# Swapping side chains on a minibinder for a bacterial transcriptional activator

A lone phenylalanine supplies the only aromatic ring at this site on a bacterial transcriptional activator, amid helices rich in leucine, isoleucine and charged residues. The binder was a 68-residue minibinder, two helices joined by a loop. Every gain, loss and tie described here, like every structure, was computed rather than measured.

Target sequence: MRRDADGAEKYRIGELAAAAGVTKRTVDYYTNLGLLTPDRSCSNYRYYDEAALKRLKFIMDCKQQRLALSDIKERLENQFPSSTVNDDEIGSLTTEIDHVNDNISVIINRLKRLNPDERKILKSRLSPEKMTVIQSFLLLL

Starting binder, the first lead: SFLEFIAMTKIRIRAVKAELLYFAVMSDEAGSGSSSESEGEELAAEVEEVIRVFEKAIRYVRRMRAQQ

Predicted complex (target, then binder):
Amino acid sequence: MRRDADGAEKYRIGELAAAAGVTKRTVDYYTNLGLLTPDRSCSNYRYYDEAALKRLKFIMDCKQQRLALSDIKERLENQFPSSTVNDDEIGSLTTEIDHVNDNISVIINRLKRLNPDERKILKSRLSPEKMTVIQSFLLLL
Amino acid sequence: SFLEFIAMTKIRIRAVKAELLYFAVMSDEAGSGSSSESEGEELAAEVEEVIRVFEKAIRYVRRMRAQQ
Repeated sequence: MRRDADGAEKYRIGELAAAAGVTKRTVDYYTNLGLLTPDRSCSNYRYYDEAALKRLKFIMDCKQQRLALSDIKERLENQFPSSTVNDDEIGSLTTEIDHVNDNISVIINRLKRLNPDERKILKSRLSPEKMTVIQSFLLLL
Repeated sequence: SFLEFIAMTKIRIRAVKAELLYFAVMSDEAGSGSSSESEGEELAAEVEEVIRVFEKAIRYVRRMRAQQ
């Protein structure tokens, strides 16, 4: 039962449910919501891997804390960022925006401290077209 | 999720910070700091990375608005 080509554990729906202490209906519910993903291959049989078990246990912990479904989805993305089948673009973009948000204040402070020679270097590399992107972003939001 | 993306982006990158970035780059005022000569090049690369992310966000939103 617990075998694939790499020796990794595979669970049928009933085995996943038992391992997580839930019913098969519960596994089905979260699968239909997209919070659990059957094995990477598209097959006629629903098999789940260890990652699915870890996700399901995390969901049940959040439910025990009485978190709403939207909160559970957010926490899953923070804990397990690799579920990427249909929304790679928005997930990737969100990650990049988070990185910018974490660093933008530091970048601004460093820019304010540049001497004239370093500022000339900076301005020579940043074309007016690139600077227009910042203004377009401000108007978008 | 489109509306959620817009809301999260506004929360995480406030317009004030993006405007300050613009003016910090465009300033002609001389700083009195003693930076290494590589600091201008490194900051340019970091600003370019921010701009790339902004451009990607603009393209995403414009595409989503075209689809409604």

## Step 1: E19V

The E19V variant was predicted to bind no differently from the current lead. In the binder's first helix, E19 had rested against target L138, while the shorter valine found no steady partner. Binder E55 picked up target V133, possibly compensating, and the swap was not kept.

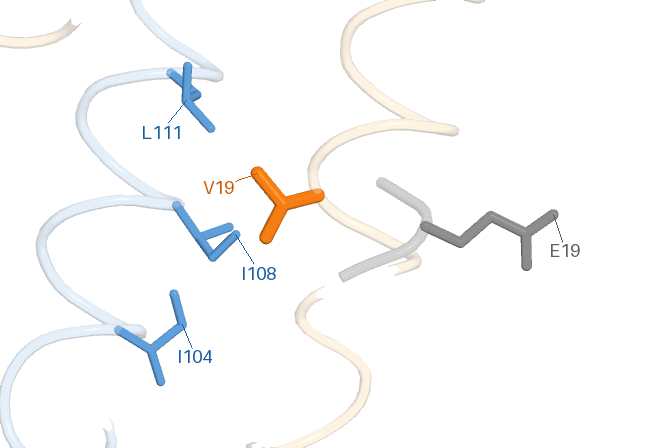
E19V near target I104, I108 and L111, with the old side chain gray, the new one orange and target residues blue. Dashes in these pictures mark polar contacts in a single prediction; the text goes by what most predictions agree on, which may be fewer bonds.

## Step 2: M26S

For predicted binding, M26S was detrimental and was dropped. At the end of the first helix, methionine had lain against target M131; serine only grazed target K123. The binder shifted, and its K17, A18 and L21 left target I104, L138 and I108, respectively. The nonpolar methionine pairing may have helped hold this helix in place.

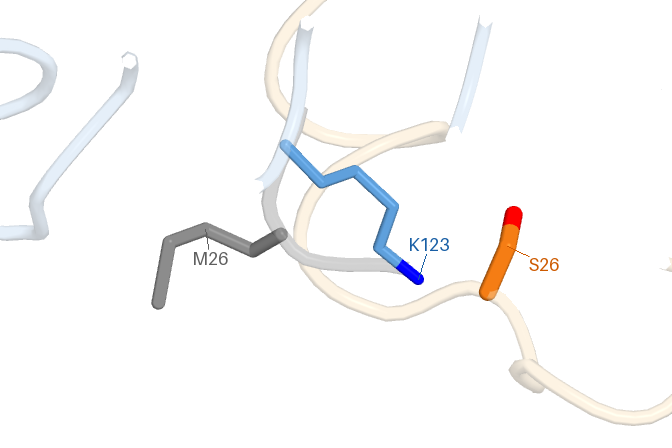
M26S with target K123.

## Step 3: K10M

The K10M variant was expected to bind about as well as the current lead, which stayed. Lysine had made no lasting contact from this first-helix position. Methionine reached target T94, but an added contact need not bring a net gain.

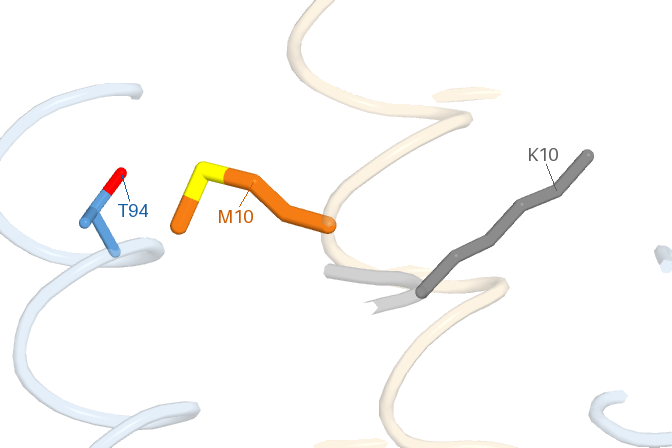
K10M with target T94.

## Step 4: V50I

The V50I variant was modelled as a weaker binder than the current lead and was discarded. Both side chains met target V100 from the second helix, but with isoleucine the binder moved, and its K17, A18 and L21 lost their original partners. This spot may have been too snug for one more carbon.

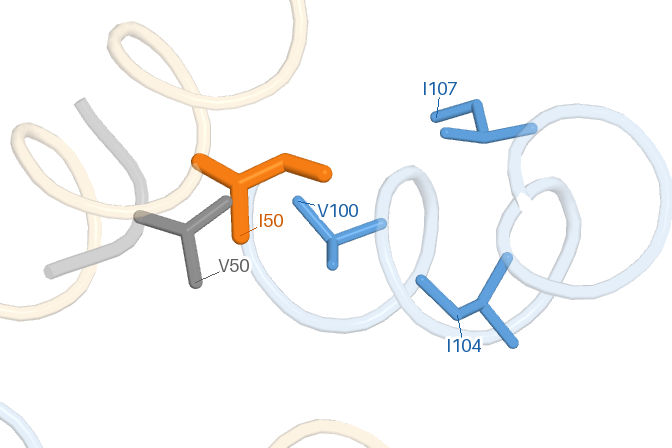
V50I among target V100, I104 and I107.

## Step 5: A24S

For computed binding, A24S was harmful, so alanine stayed. Late in the first helix, it had nestled against target L111 and hydrogen-bonded through its backbone to target R119. Serine kept neither interaction, merely brushing target K123 as the binder repositioned. A hydroxyl probably suited the leucine's oily surface poorly.

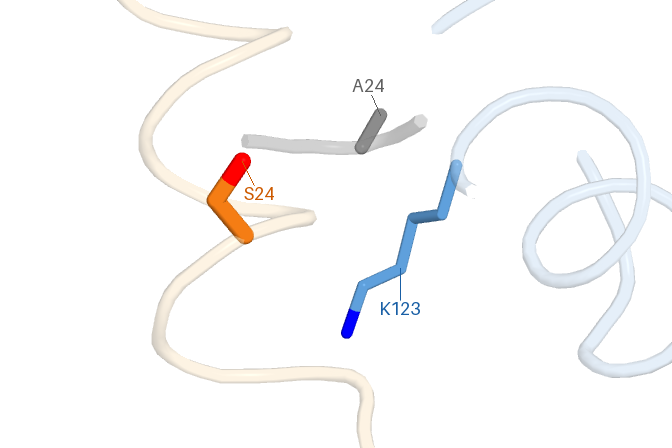
A24S with target K123.

## Step 6: R12L

The R12L variant was expected to hold the target about as tightly as the current lead. In the first helix, arginine had lacked a stable partner, whereas leucine met target L141, and binder E4 reached target I90. The leucine pairing made chemical sense but brought no clear benefit, and the swap was left behind.

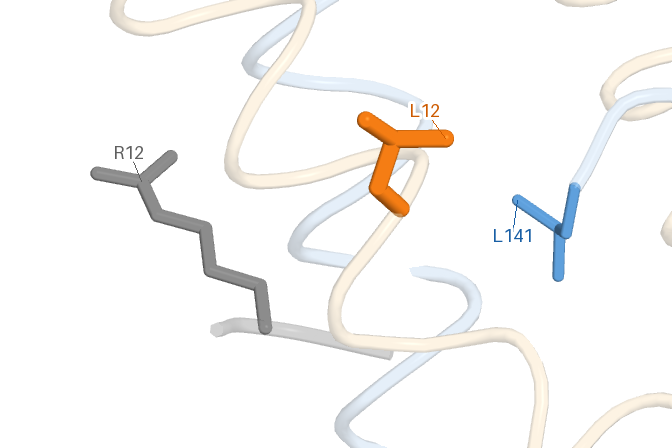
R12L with target L141.

## Step 7: I13R

The I13R variant was predicted to be a stronger binder and became the current lead. Isoleucine had only skimmed target N101 from the first helix, and arginine made no steady contact at all.

Elsewhere, binder A7 gained target I90, and binder R14 gained target T94 and D98. Meanwhile, binder L21 and V47 lost target I108 and L111, and the salt bridge from binder E46 to target R110 opened. A charged residue preferring water may have helped orient the helix, but the contacts alone did not explain the improvement.

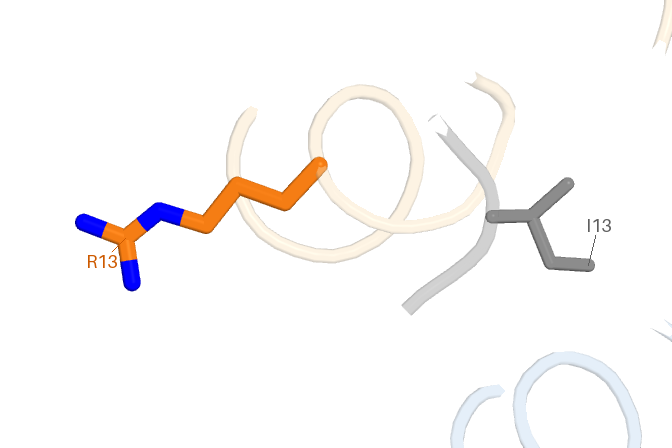
I13R, with no target residue close enough to be drawn.

## Step 8: A15K

For predicted binding, A15K was neutral and was not adopted. Alanine in the first helix had touched target F137, the site's phenylalanine, while the longer lysine lay against target L138. Binder K10 formed a salt bridge with target D98 as binder R14 let go of it, suggesting a roughly even exchange.

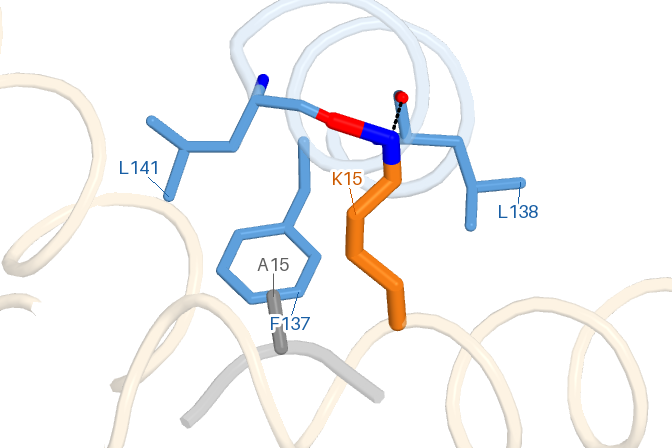
A15K beside target F137, L138 and L141.

## Step 9: S38G

The S38G variant was expected to match the current lead in binding. This loop serine had had only a glancing contact with target E118, to which glycine formed a backbone hydrogen bond. Glycine's extra flexibility may have offset that bond's value, and serine was retained.

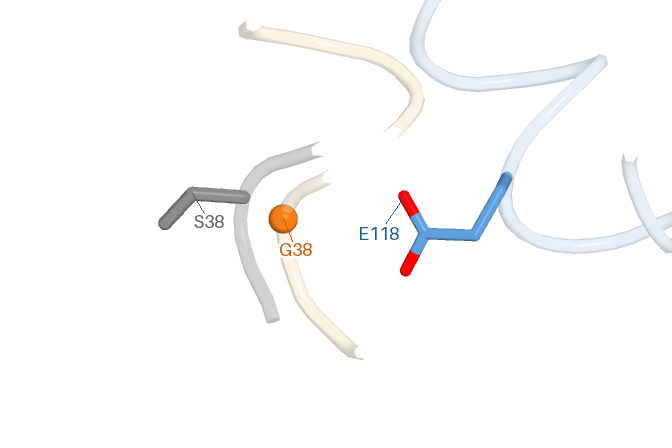
S38G with target E118.

## Step 10: S36H

The S36H variant was much like the current lead in computed binding and was passed over. Serine and histidine alike scarcely reached target E118 from the loop, so the larger side chain apparently had little to engage.

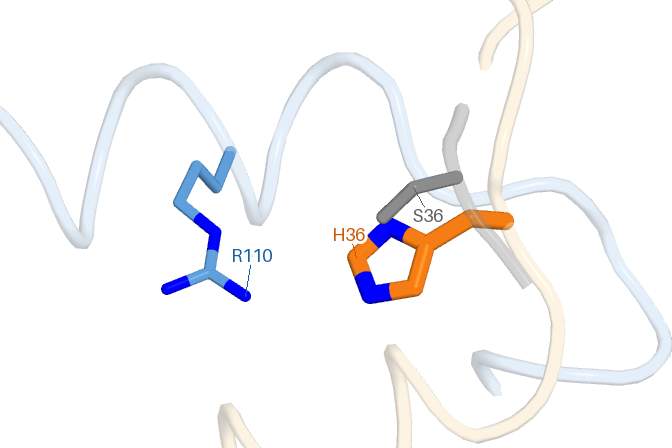
S36H with target R110.

## Step 11: G40Y

For modelled binding, G40Y was detrimental and was rejected. Near the start of the second helix, glycine had made a backbone hydrogen bond to target E118. Tyrosine instead pressed against target E118 and I121, while binder E39 lost its salt bridge to target R110 and its contact with target L114. Binder S35 also traded a hydrogen bond with target N115 for one with target E118. The bulky ring seemingly cost its neighbours more than it contributed.

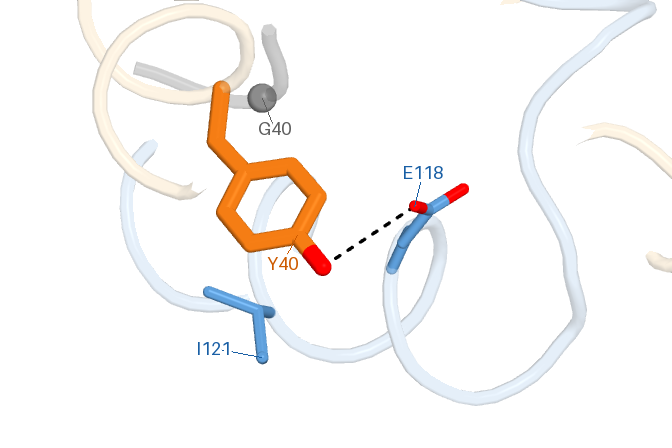
G40Y with target E118 and I121.

## Step 12: A57S

The A57S variant was expected to bind about as well as the current lead, which stood. Alanine in the second helix had touched target L93 and F137, and serine kept only F137. Several first-helix contacts also changed. Unlike binder position 24, this position appeared to tolerate a small polar group.

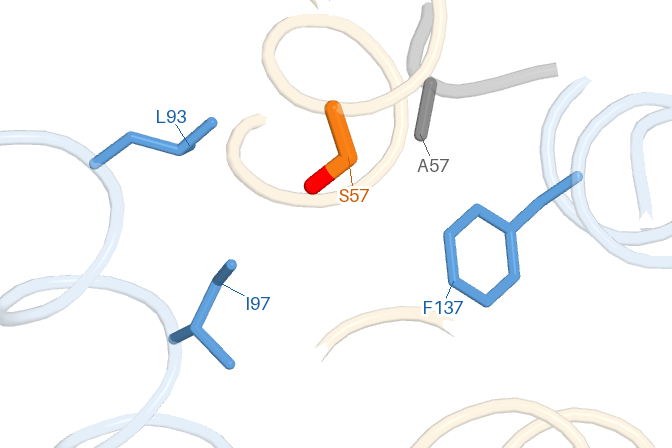
A57S among target L93, I97 and F137.

## Step 13: A57M

The A57M variant was likewise level with the current lead in predicted binding and was not kept. Methionine preserved alanine's contact with target F137 and exchanged target L93 for I97. Since alanine, serine and methionine fared alike, the position seemed fairly forgiving of both size and polarity.

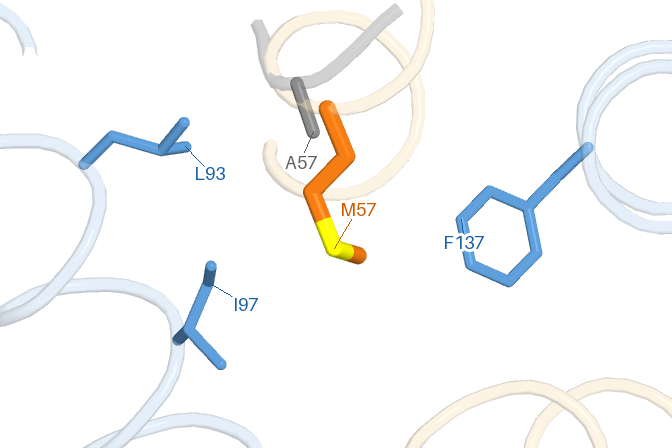
A57M among target L93, I97 and F137.

## Step 14: L3K

For computed binding, L3K was neutral, leaving the lead unchanged. Near the tip of the first helix, leucine had had no consistent partner, and lysine hardly reached target I90. Farther away, binder E48 gained target K130 and binder E41 lost a salt bridge to target R125, with no evident net effect.

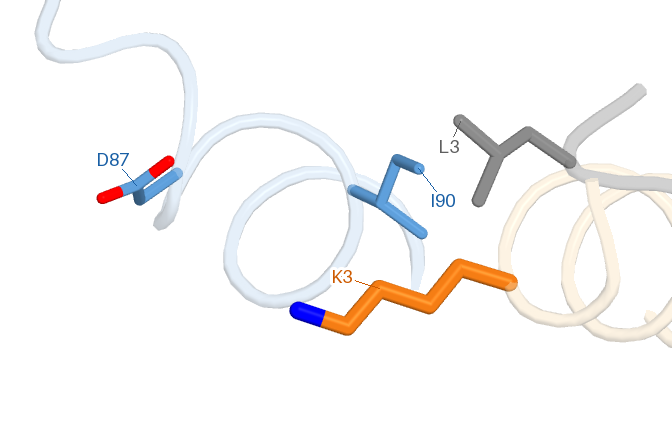
L3K near target D87 and I90.

## Step 15: R14L

The R14L variant was expected to bind more tightly than the current lead and replaced it, carrying I13R along. From the first helix, arginine had lain along target T94, I97 and D98, forming a salt bridge with the last. Leucine kept target I97 and reached target V100 and F137.

Covering this hydrophobic patch probably outweighed the lost salt bridge, because charged groups pay a price for shedding water when they pair. Other contacts moved too: binder L3 gained target D87 and I90, and binder K10 took up target D98, while binder A7, M8 and A18 lost their previous partners.

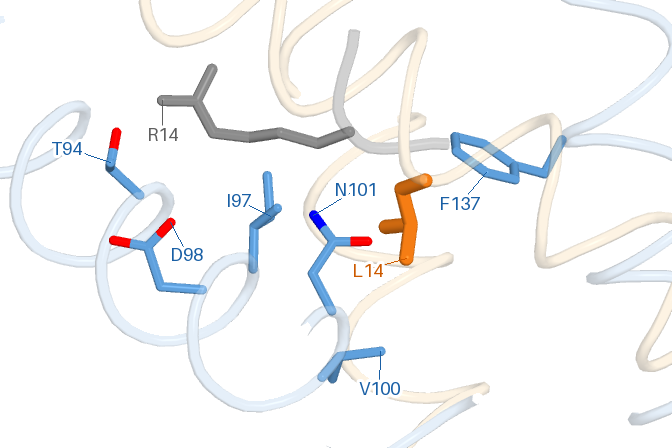
R14L among target T94, I97, D98, V100, N101 and F137.

## Step 16: S35Q

The S35Q variant was predicted to bind much as the current lead did and was set aside. The loop serine had hydrogen-bonded to the backbone of target R113 and N115, whereas glutamine held nothing steadily. Binder G33 and S34 formed hydrogen bonds to target R113 and E118, respectively, suggesting that the loop could compensate.

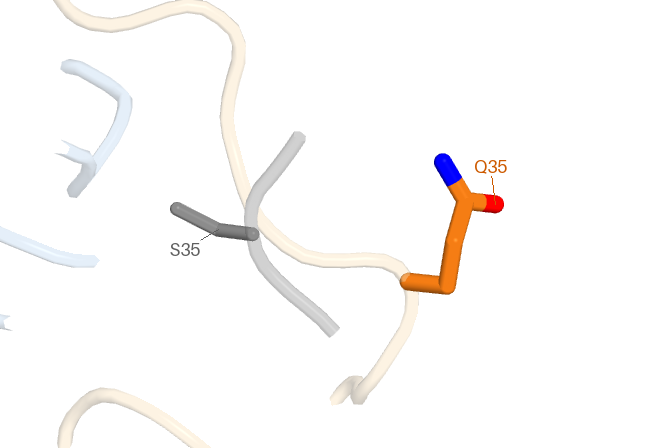
S35Q, with no target residue near enough to be drawn.

## The final design

The best design overall was I13R+R14L, predicted to be a far better binder than the starting sequence.

Final binder: SFLEFIAMTKIRRLAVKAELLYFAVMSDEAGSGSSSESEGEELAAEVEEVIRVFEKAIRYVRRMRAQQ

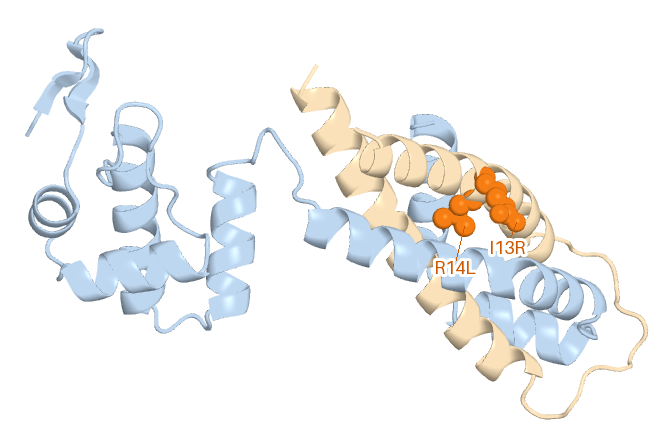
The whole final complex, with the target pale blue, the binder pale orange and the side chains changed by I13R+R14L as orange spheres.

## What this target wants from a binder

The predictions favored two helices presenting nonpolar side chains to the target's hydrophobic surface. Binder I11, L14, A15, A18, F54, A57 and I58 surrounded target F137, while binder A24, V25, L43 and V47 gathered at target L111. Salt bridges joined binder K10 to target D98, binder E39 and E46 to target R110, and binder R52 and K56 to target E96. Most of these positions were never varied, so their importance was inferred from contacts.

The clearest computed preferences were leucine over arginine at binder position 14, facing the hydrophobic patch, and arginine over isoleucine at position 13, off the interface. The models also favored keeping the binder's small nonpolar A24, longer nonpolar M26, compact V50 and minimal G40. They argued against serine at 24 or 26, isoleucine at 50 and tyrosine at 40, each of which disturbed contacts beyond its own position. The swaps tried at position 57 and at loop positions 35, 36 and 38 made little predicted difference.